User: Let's begin with the most distinctive feature of the site: a tryptophan on a surface strand of the target, a broad, mostly nonpolar ring that a binder could cover. The target is riboflavin kinase from the Parcubacteria group, and the sequence may be only one domain of it. The binder is a 68-residue miniprotein.
Target sequence: MKVFSGVAQRGEGRAGSLGFPTANIPLGESVLSGVYAGRVEVKGKRYDAAIFADQNRGILEAYLLDFWGELYGQEMTIELGEKLRDAKSFANDDELRAAITADVERVRALAPAATR
Starting binder: QPVEERKYPFRIRFRGRDLVANRPYTAAEIARGIKEEYPDASADDFEVESDNPEAARYLLALLREVFQ

A model of the two together, with the target as the first chain:
Amino acid sequence: MKVFSGVAQRGEGRAGSLGFPTANIPLGESVLSGVYAGRVEVKGKRYDAAIFADQNRGILEAYLLDFWGELYGQEMTIELGEKLRDAKSFANDDELRAAITADVERVRALAPAATR
Amino acid sequence: QPVEERKYPFRIRFRGRDLVANRPYTAAEIARGIKEEYPDASADDFEVESDNPEAARYLLALLREVFQ
Repeated sequence: MKVFSGVAQRGEGRAGSLGFPTANIPLGESVLSGVYAGRVEVKGKRYDAAIFADQNRGILEAYLLDFWGELYGQEMTIELGEKLRDAKSFANDDELRAAITADVERVRALAPAATR
Repeated sequence: QPVEERKYPFRIRFRGRDLVANRPYTAAEIARGIKEEYPDASADDFEVESDNPEAARYLLALLREVFQ
């Protein structure tokens, strides 16, 4: 199991403008680009997350399911889980939103019932 | 649906810092959560935006009420 920690920084990608705000930390080890299921600990609480790894930019972007509160500037620990799919380029916002929505639903479906 | 019953993707800043809300909420849910988490704050500590300006105004009114 690969674990990554860092101070959460605001994501600059299109996902945020489509309603999926992400938090970024550096990608410290070699992780293939793609979308992963994962878990994130922030302020002593654990969340299921969709994790977007980008080898070219050297970052992990996390979308924390059902998160509420202050996130940016907080220490964030990512436990990387199952790879869901390869990275893709999307021609328009509707396709990107649909893909992220599907990724989030897959993460939710993989989560233990107690975290739903 | 009346504005008080709809769930909106609010953008909220607390003293200049973003509050992340990773699902839609009604204005009442947000105001209640804000009061519970920041009981010593004031309504003026918060900036609120929404795609629906009426929803943003309604949430601000609720914040003023809960922080009287």
What does the binder place around that tryptophan?

Reply: The tryptophan is target W68. In the predicted complex, binder L19 on strand 2 and I30 and I34 on helix 1 pack on it. Further along strand 2, V20 packs on target F67, L71 and Y72, while N22 sits by target Y63, D66 and F67. Charges frame the site: binder D18 pairs with target R10, and binder R17 with target E70. Binder R13 also lies near R10, a like charge. Every structure here, and every verdict on binding, comes from computation and not from the bench. The starting binder is the first incumbent, and a mutant replaces it only if it is predicted to do better.

User: The first mutant is D18N+N22R, both on strand 2. D18 forms a salt bridge with target R10. N22 packs on target Y63, D66 and F67, its side chain H-bonds to the backbone of L64, and its own backbone H-bonds with Y63 and F67. Any binding benefit from D18N+N22R?

Reply: None; the pair is a predicted liability, and the start remains the incumbent. The model finds no dependable placement for the mutant, so its new contacts can't be read. One likely factor is that N18 has no charge to offer R10, but the two swaps can't be separated.

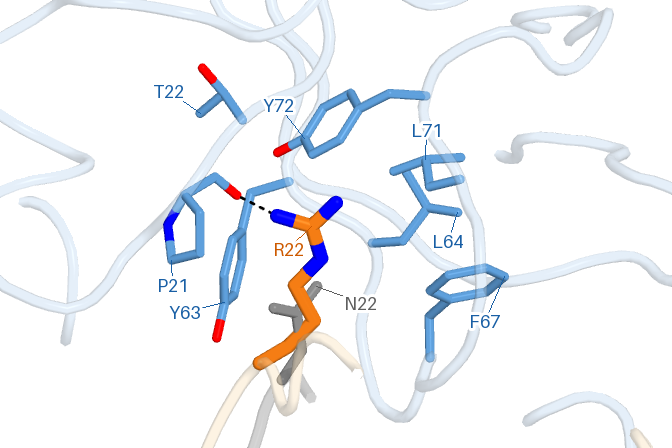
Close-up of N22R from the D18N+N22R mutant, with the old side chain in gray, the new one in orange, and target residues P21, T22, Y63, L64, F67, L71 and Y72 in blue. In every panel, a dashed line is a polar contact in that particular model; the text follows the consensus of the predictions, so the two can differ.

User: Next is N22E alone, at the same strand 2 position with the same starting contacts. Will the target be bound less tightly after N22E?

Reply: Yes, less tightly, by prediction, so the start stays. Again the modelled pose is too uncertain to list contacts for E22. A plausible reason is charge: E22 would bring a negative side chain to a spot where N22 sits against the target's own negative D66.

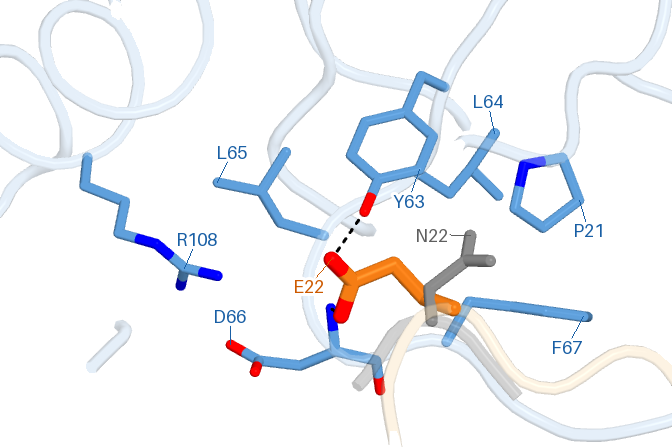
Close-up of N22E, with target residues P21, Y63, L64, L65, D66, F67 and R108.

User: Now Y38I, in the loop after helix 1. Y38 H-bonds to target E70. Does Y38I favour binding or disfavour it?

Reply: It is predicted to disfavour it, and the incumbent is unchanged. No trustworthy pose comes with the mutant, so what I38 touches is unknown. Isoleucine lacks both the hydroxyl and the aromatic ring of tyrosine, and either loss could matter; this swap alone can't say which.

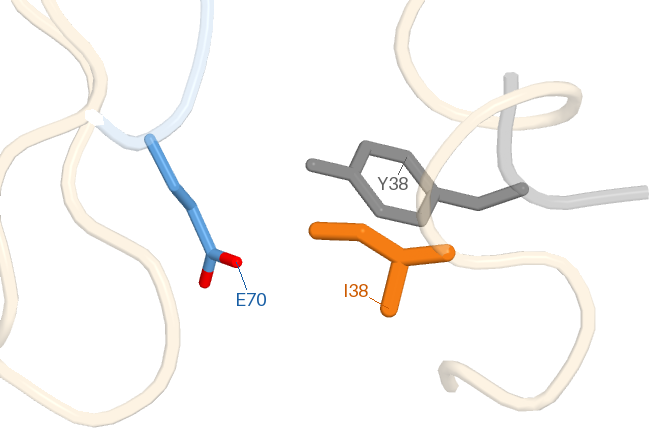
Close-up of Y38I beside target residue E70.

User: The next mutant is R23Y, in the loop that follows strand 2. R23 only just reaches target D66. Rank R23Y against the incumbent: which binds the target more strongly?

Reply: The incumbent is predicted to bind more strongly, so it is kept. The mutant's placement is unclear, and Y23's contacts with it. The likely cost is the positive charge, which suits the neighbourhood of a negative D66 and which tyrosine doesn't carry.

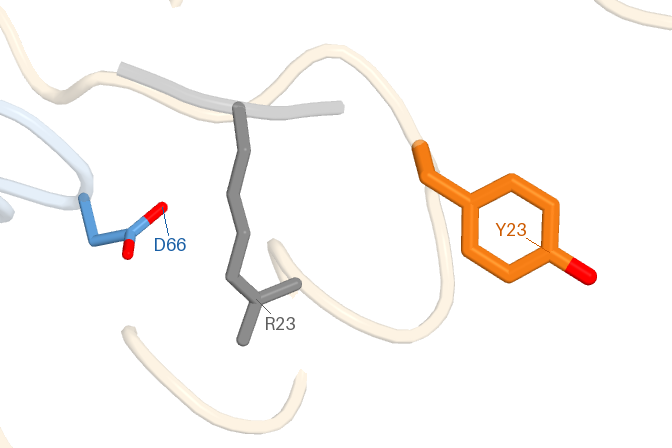
Close-up of R23Y near target residue D66, with the mutant laid onto the earlier design's pose.

User: Back to position 22 with N22W, replacing the same small polar residue and its contacts with target Y63, L64, D66 and F67. If it isn't too much trouble, could you let me know whether N22W is likely to hurt the interaction with the target?

Reply: No, the interaction is predicted to stay about the same, and the start remains the incumbent. W22 packs on target P21, T22, Y63, L64, F67 and L71 and keeps the backbone H-bond with F67. Nearby, binder R23 gains a salt bridge with D66, but L19 loses its packing on W68. It looks like a trade: a large aromatic ring adds packing while the asparagine's side-chain H-bond goes.

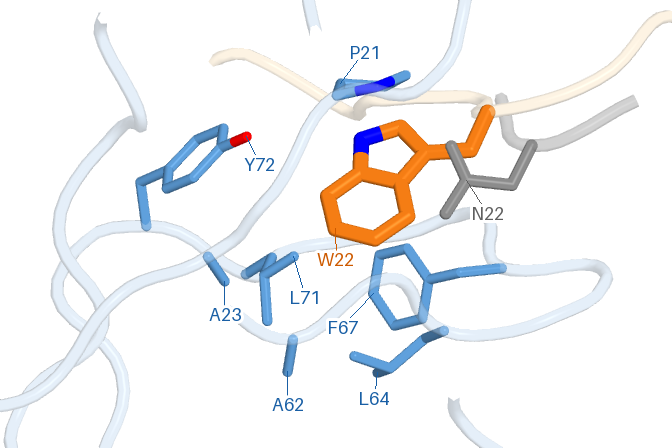
Close-up of N22W, with target residues P21, A23, A62, L64, F67, L71 and Y72.

User: On to helix 1 and G33L. G33 has no side chain to speak of and makes no steady contact with the target. In terms of binding, is the G33L mutant an improvement or a regression over the incumbent?

Reply: An improvement, and a large one by prediction, so G33L is carried forward. L33 now packs on target W68, next to the helix residues already there. The likely reason is simple: a nonpolar side chain covers more of the tryptophan's nonpolar surface than glycine can.

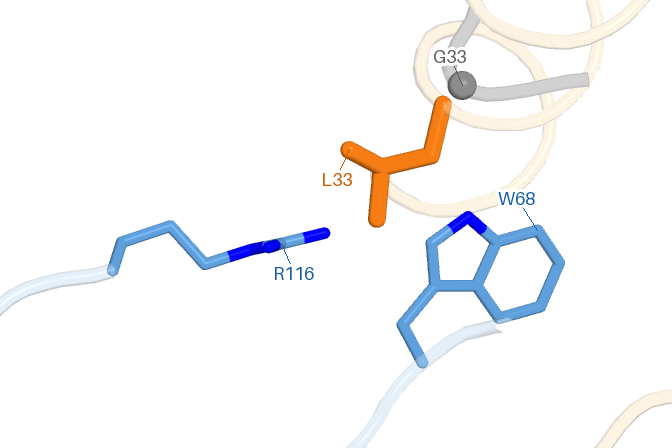
Close-up of G33L, with target residues W68 and R116.

User: With L33 in place, the next mutant is V20I+I30L. V20 on strand 2 packs on target F67, L71 and Y72 and shares a backbone H-bond with G69. I30 on helix 1 packs on W68. Any binding benefit from V20I+I30L?

Reply: Yes, a predicted benefit, and both swaps join the incumbent. I20 keeps all the contacts V20 had and adds packing on target P21; L30 still packs on W68. The larger isoleucine may fill its nonpolar surroundings better, but the pair was judged together, so neither swap can claim the gain yet.

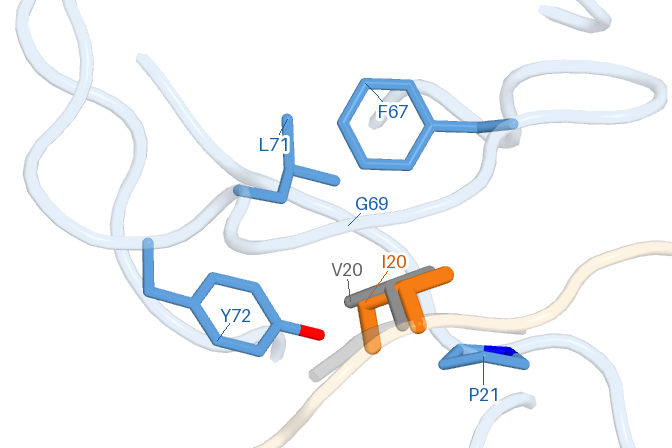
Close-up of V20I from the V20I+I30L mutant, with target residues P21, F67, G69, L71 and Y72.

User: Next, P9R. P9 lies in a loop just before strand 1 and has no steady contact with the target. Will the target be bound less tightly after P9R?

Reply: No, more tightly, by prediction, and P9R is carried forward. Yet R9 only brushes target Y63, which is thin support for a gain. The contacts don't explain this one.

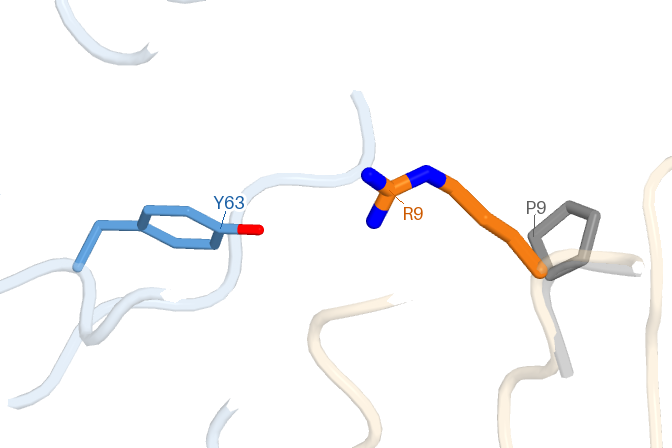
Close-up of P9R near target residue Y63.

User: Now L19R+N22L on strand 2. L19 packs on target W68 and E70. N22 packs on Y63, D66 and F67, its side chain H-bonds to the backbone of L64, and its backbone pairs with D66 and F67. Does L19R+N22L favour binding or disfavour it?

Reply: It disfavours it strongly, by prediction, so the incumbent holds. The model can't place this mutant reliably, and no new contacts can be named. Both swaps look costly on chemistry: R19 puts a charge where a nonpolar side chain covers W68, and L22 can't make asparagine's side-chain H-bond. How the loss divides between them is unknown.

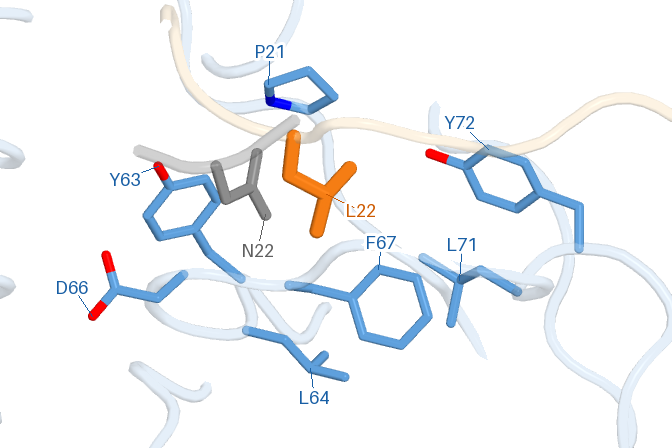
Close-up of N22L from the L19R+N22L mutant, with target residues P21, Y63, L64, D66, F67, L71 and Y72.

User: K35R is next, on helix 1. K35 touches nothing on the target steadily. Rank K35R against the incumbent: which binds the target more strongly?

Reply: Neither; they are predicted to be equivalent, and the incumbent keeps K35. R35 makes no steady contact either. One positive side chain replaces another away from the interface, so little change is expected.

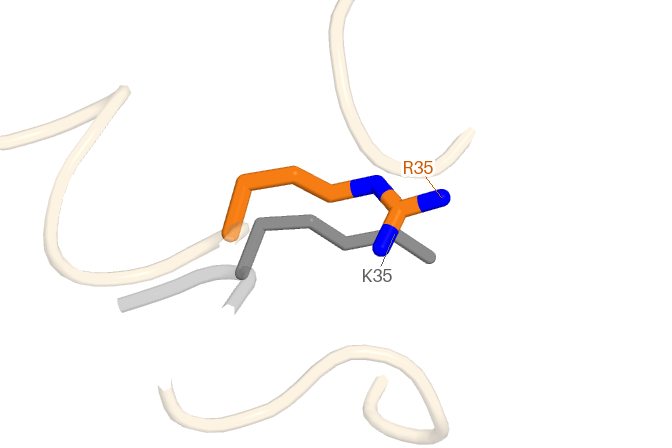
Close-up of K35R, where no target residue is close enough to be drawn.

User: Then L19W+Y25R. L19 packs on target W68 and E70, and Y25, in the loop before helix 1, only grazes W68. If it isn't too much trouble, could you let me know whether L19W+Y25R is likely to hurt the interaction with the target?

Reply: Yes, it is predicted to hurt it badly, and the incumbent stays. That happens even though W19 packs on target W68, G69 and E70, and R25 packs on W68. Elsewhere, binder I34 loses its packing on W68, and N22 loses its backbone H-bond with D66. Perhaps the bulkier W19 disturbs its neighbours, though Y25R could share the blame.

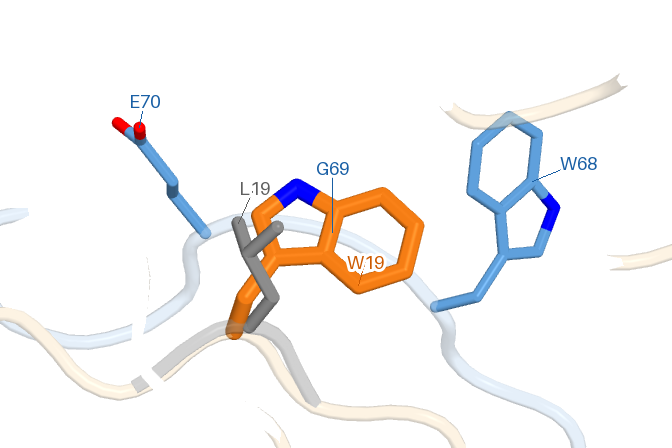
Close-up of L19W from the L19W+Y25R mutant, with target residues W68, G69 and E70.

User: The next mutant, I20V+L33G, restores two starting residues. I20 packs on target P21, F67, L71 and Y72, with a backbone H-bond to G69, and L33 packs on W68. In terms of binding, is I20V+L33G an improvement or a regression over the incumbent?

Reply: A regression, and a large one by prediction; I20 and L33 stay. V20 no longer packs on target P21, and G33 scarcely meets W68. Binder L19 and A21 also lose their packing on W68. Less nonpolar cover is the likely cause, in line with the gain when L33 first came in, but this pair doesn't show how much I20V adds.

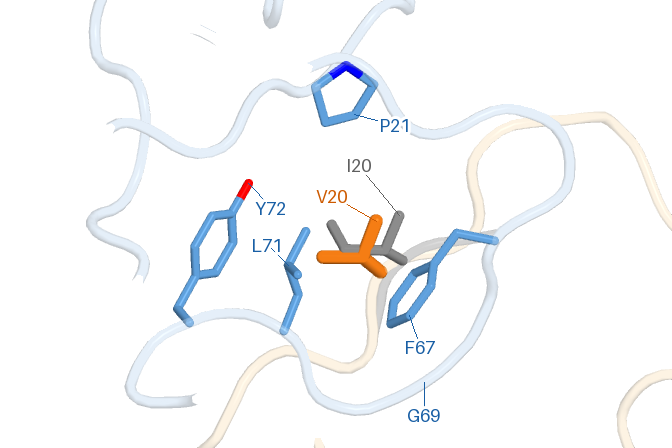
Close-up of I20V from the I20V+L33G mutant, with target residues P21, F67, G69, L71 and Y72.

User: Y38F returns to the loop after helix 1, where Y38 H-bonds to target E70. Any binding benefit from Y38F?

Reply: No benefit, no harm, by prediction, so the incumbent keeps Y38. F38 loses the H-bond and makes only slight contact with E70. Since Y38I was predicted to be worse, the aromatic ring probably matters more here than the hydroxyl, with the caution that the two swaps were judged against different incumbents.

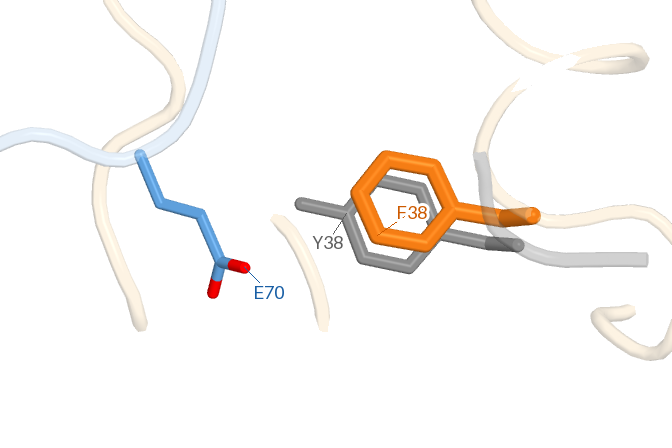
Close-up of Y38F beside target residue E70.

User: Now L30M on helix 1, where L30 packs on target W68. Will the target be bound less tightly after L30M?

Reply: No, equally tightly, by prediction, and the incumbent is unchanged. M30 still packs on W68. Both side chains are nonpolar and similar in size, which probably explains the tie.

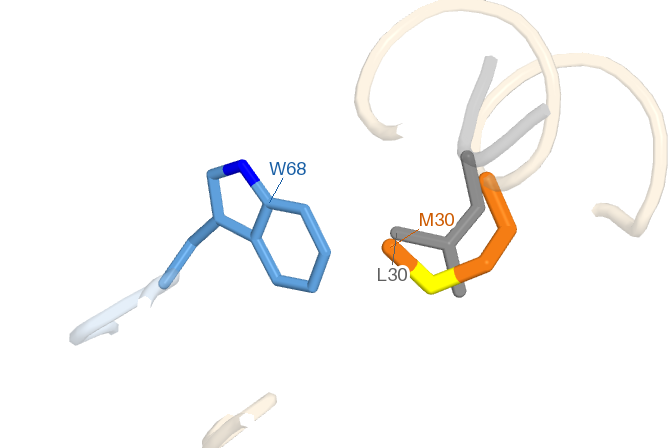
Close-up of L30M against target residue W68.

User: And L30I, which restores the starting residue at that position, again packed on target W68? Does L30I favour binding or disfavour it?

Reply: Neither, it seems: the predicted binding is about level, and L30 stays. I30 packs on W68 as before, and L19 gains packing on G69. Another nonpolar side chain appears to serve equally well. This also bears on V20I+I30L: if position 30 is indifferent, most of that gain probably came from V20I.

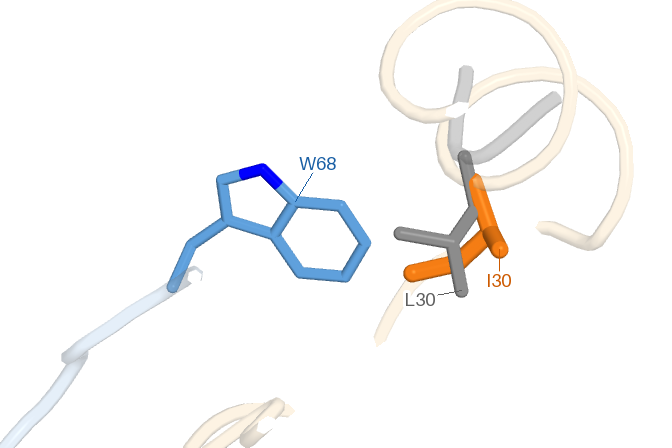
Close-up of L30I against target residue W68.

User: Next is I20V+I34L. I20 packs on target P21, F67, L71 and Y72 and H-bonds with G69 through its backbone; I34 on helix 1 packs on W68. Rank I20V+I34L against the incumbent: which binds the target more strongly?

Reply: The incumbent, by a wide predicted margin, so it is kept. V20 again lacks the packing on P21. L34 still packs on W68, but L19 no longer does. The smaller valine is a likely contributor, though I34L can't be cleared.

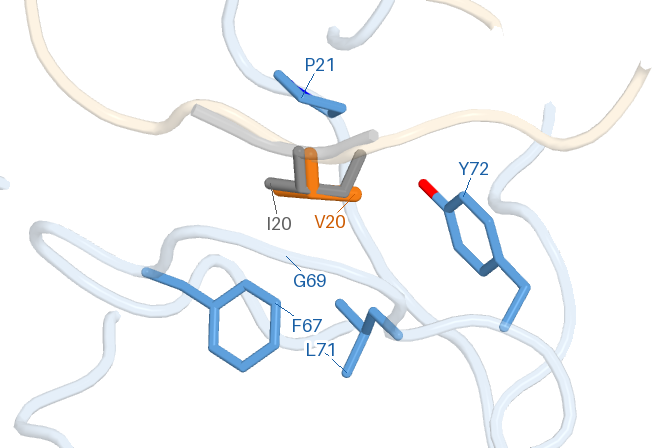
Close-up of I20V from the I20V+I34L mutant, with target residues P21, F67, G69, L71 and Y72.

User: Which design is the overall best, then?

Reply: The incumbent that carries P9R, V20I, I30L and G33L. It is predicted to bind far better than the start, with a confidently modelled interface.
Final binder: QPVEERKYRFRIRFRGRDLIANRPYTAAELARLIKEEYPDASADDFEVESDNPEAARYLLALLREVFQ

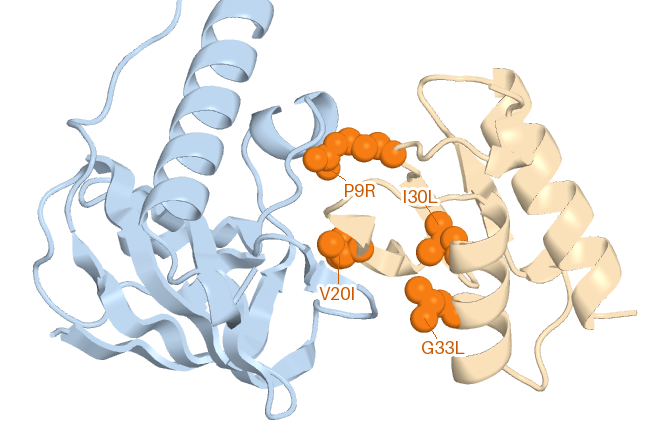
The whole final complex, with the target in pale blue, the binder in pale orange, and the side chains that differ from the start as orange spheres.

User: So what does this target want from a binder?

Reply: Above all, the predictions favor nonpolar cover over target W68. L33 has the clearest support, since it brought a large gain on its own. Position 30 accepts L, I or M. Keep L19 and I34: the mutants that changed them all fared much worse, though always alongside a second swap.

Position 20 favors isoleucine over valine, facing target P21, F67, L71 and Y72. That rests on paired swaps, but all of them point the same way.

At position 22, a small polar N suits the strand edge by target L64, D66 and F67. W holds level, E is worse, and R and L appeared only in losing pairs.

For charge, keep R23 near target D66, and preferably D18 opposite R10, though D18N was tried only in a pair. R17 opposite E70 looks sensible but is untested. Position 38 favors an aromatic residue, Y or F, over I.

R9 is favored for reasons the contacts don't show, and K or R at 35 makes no difference. What to avoid is a negative charge at 22, a bare glycine at 33, and, more tentatively, a charged or bulkier residue at 19.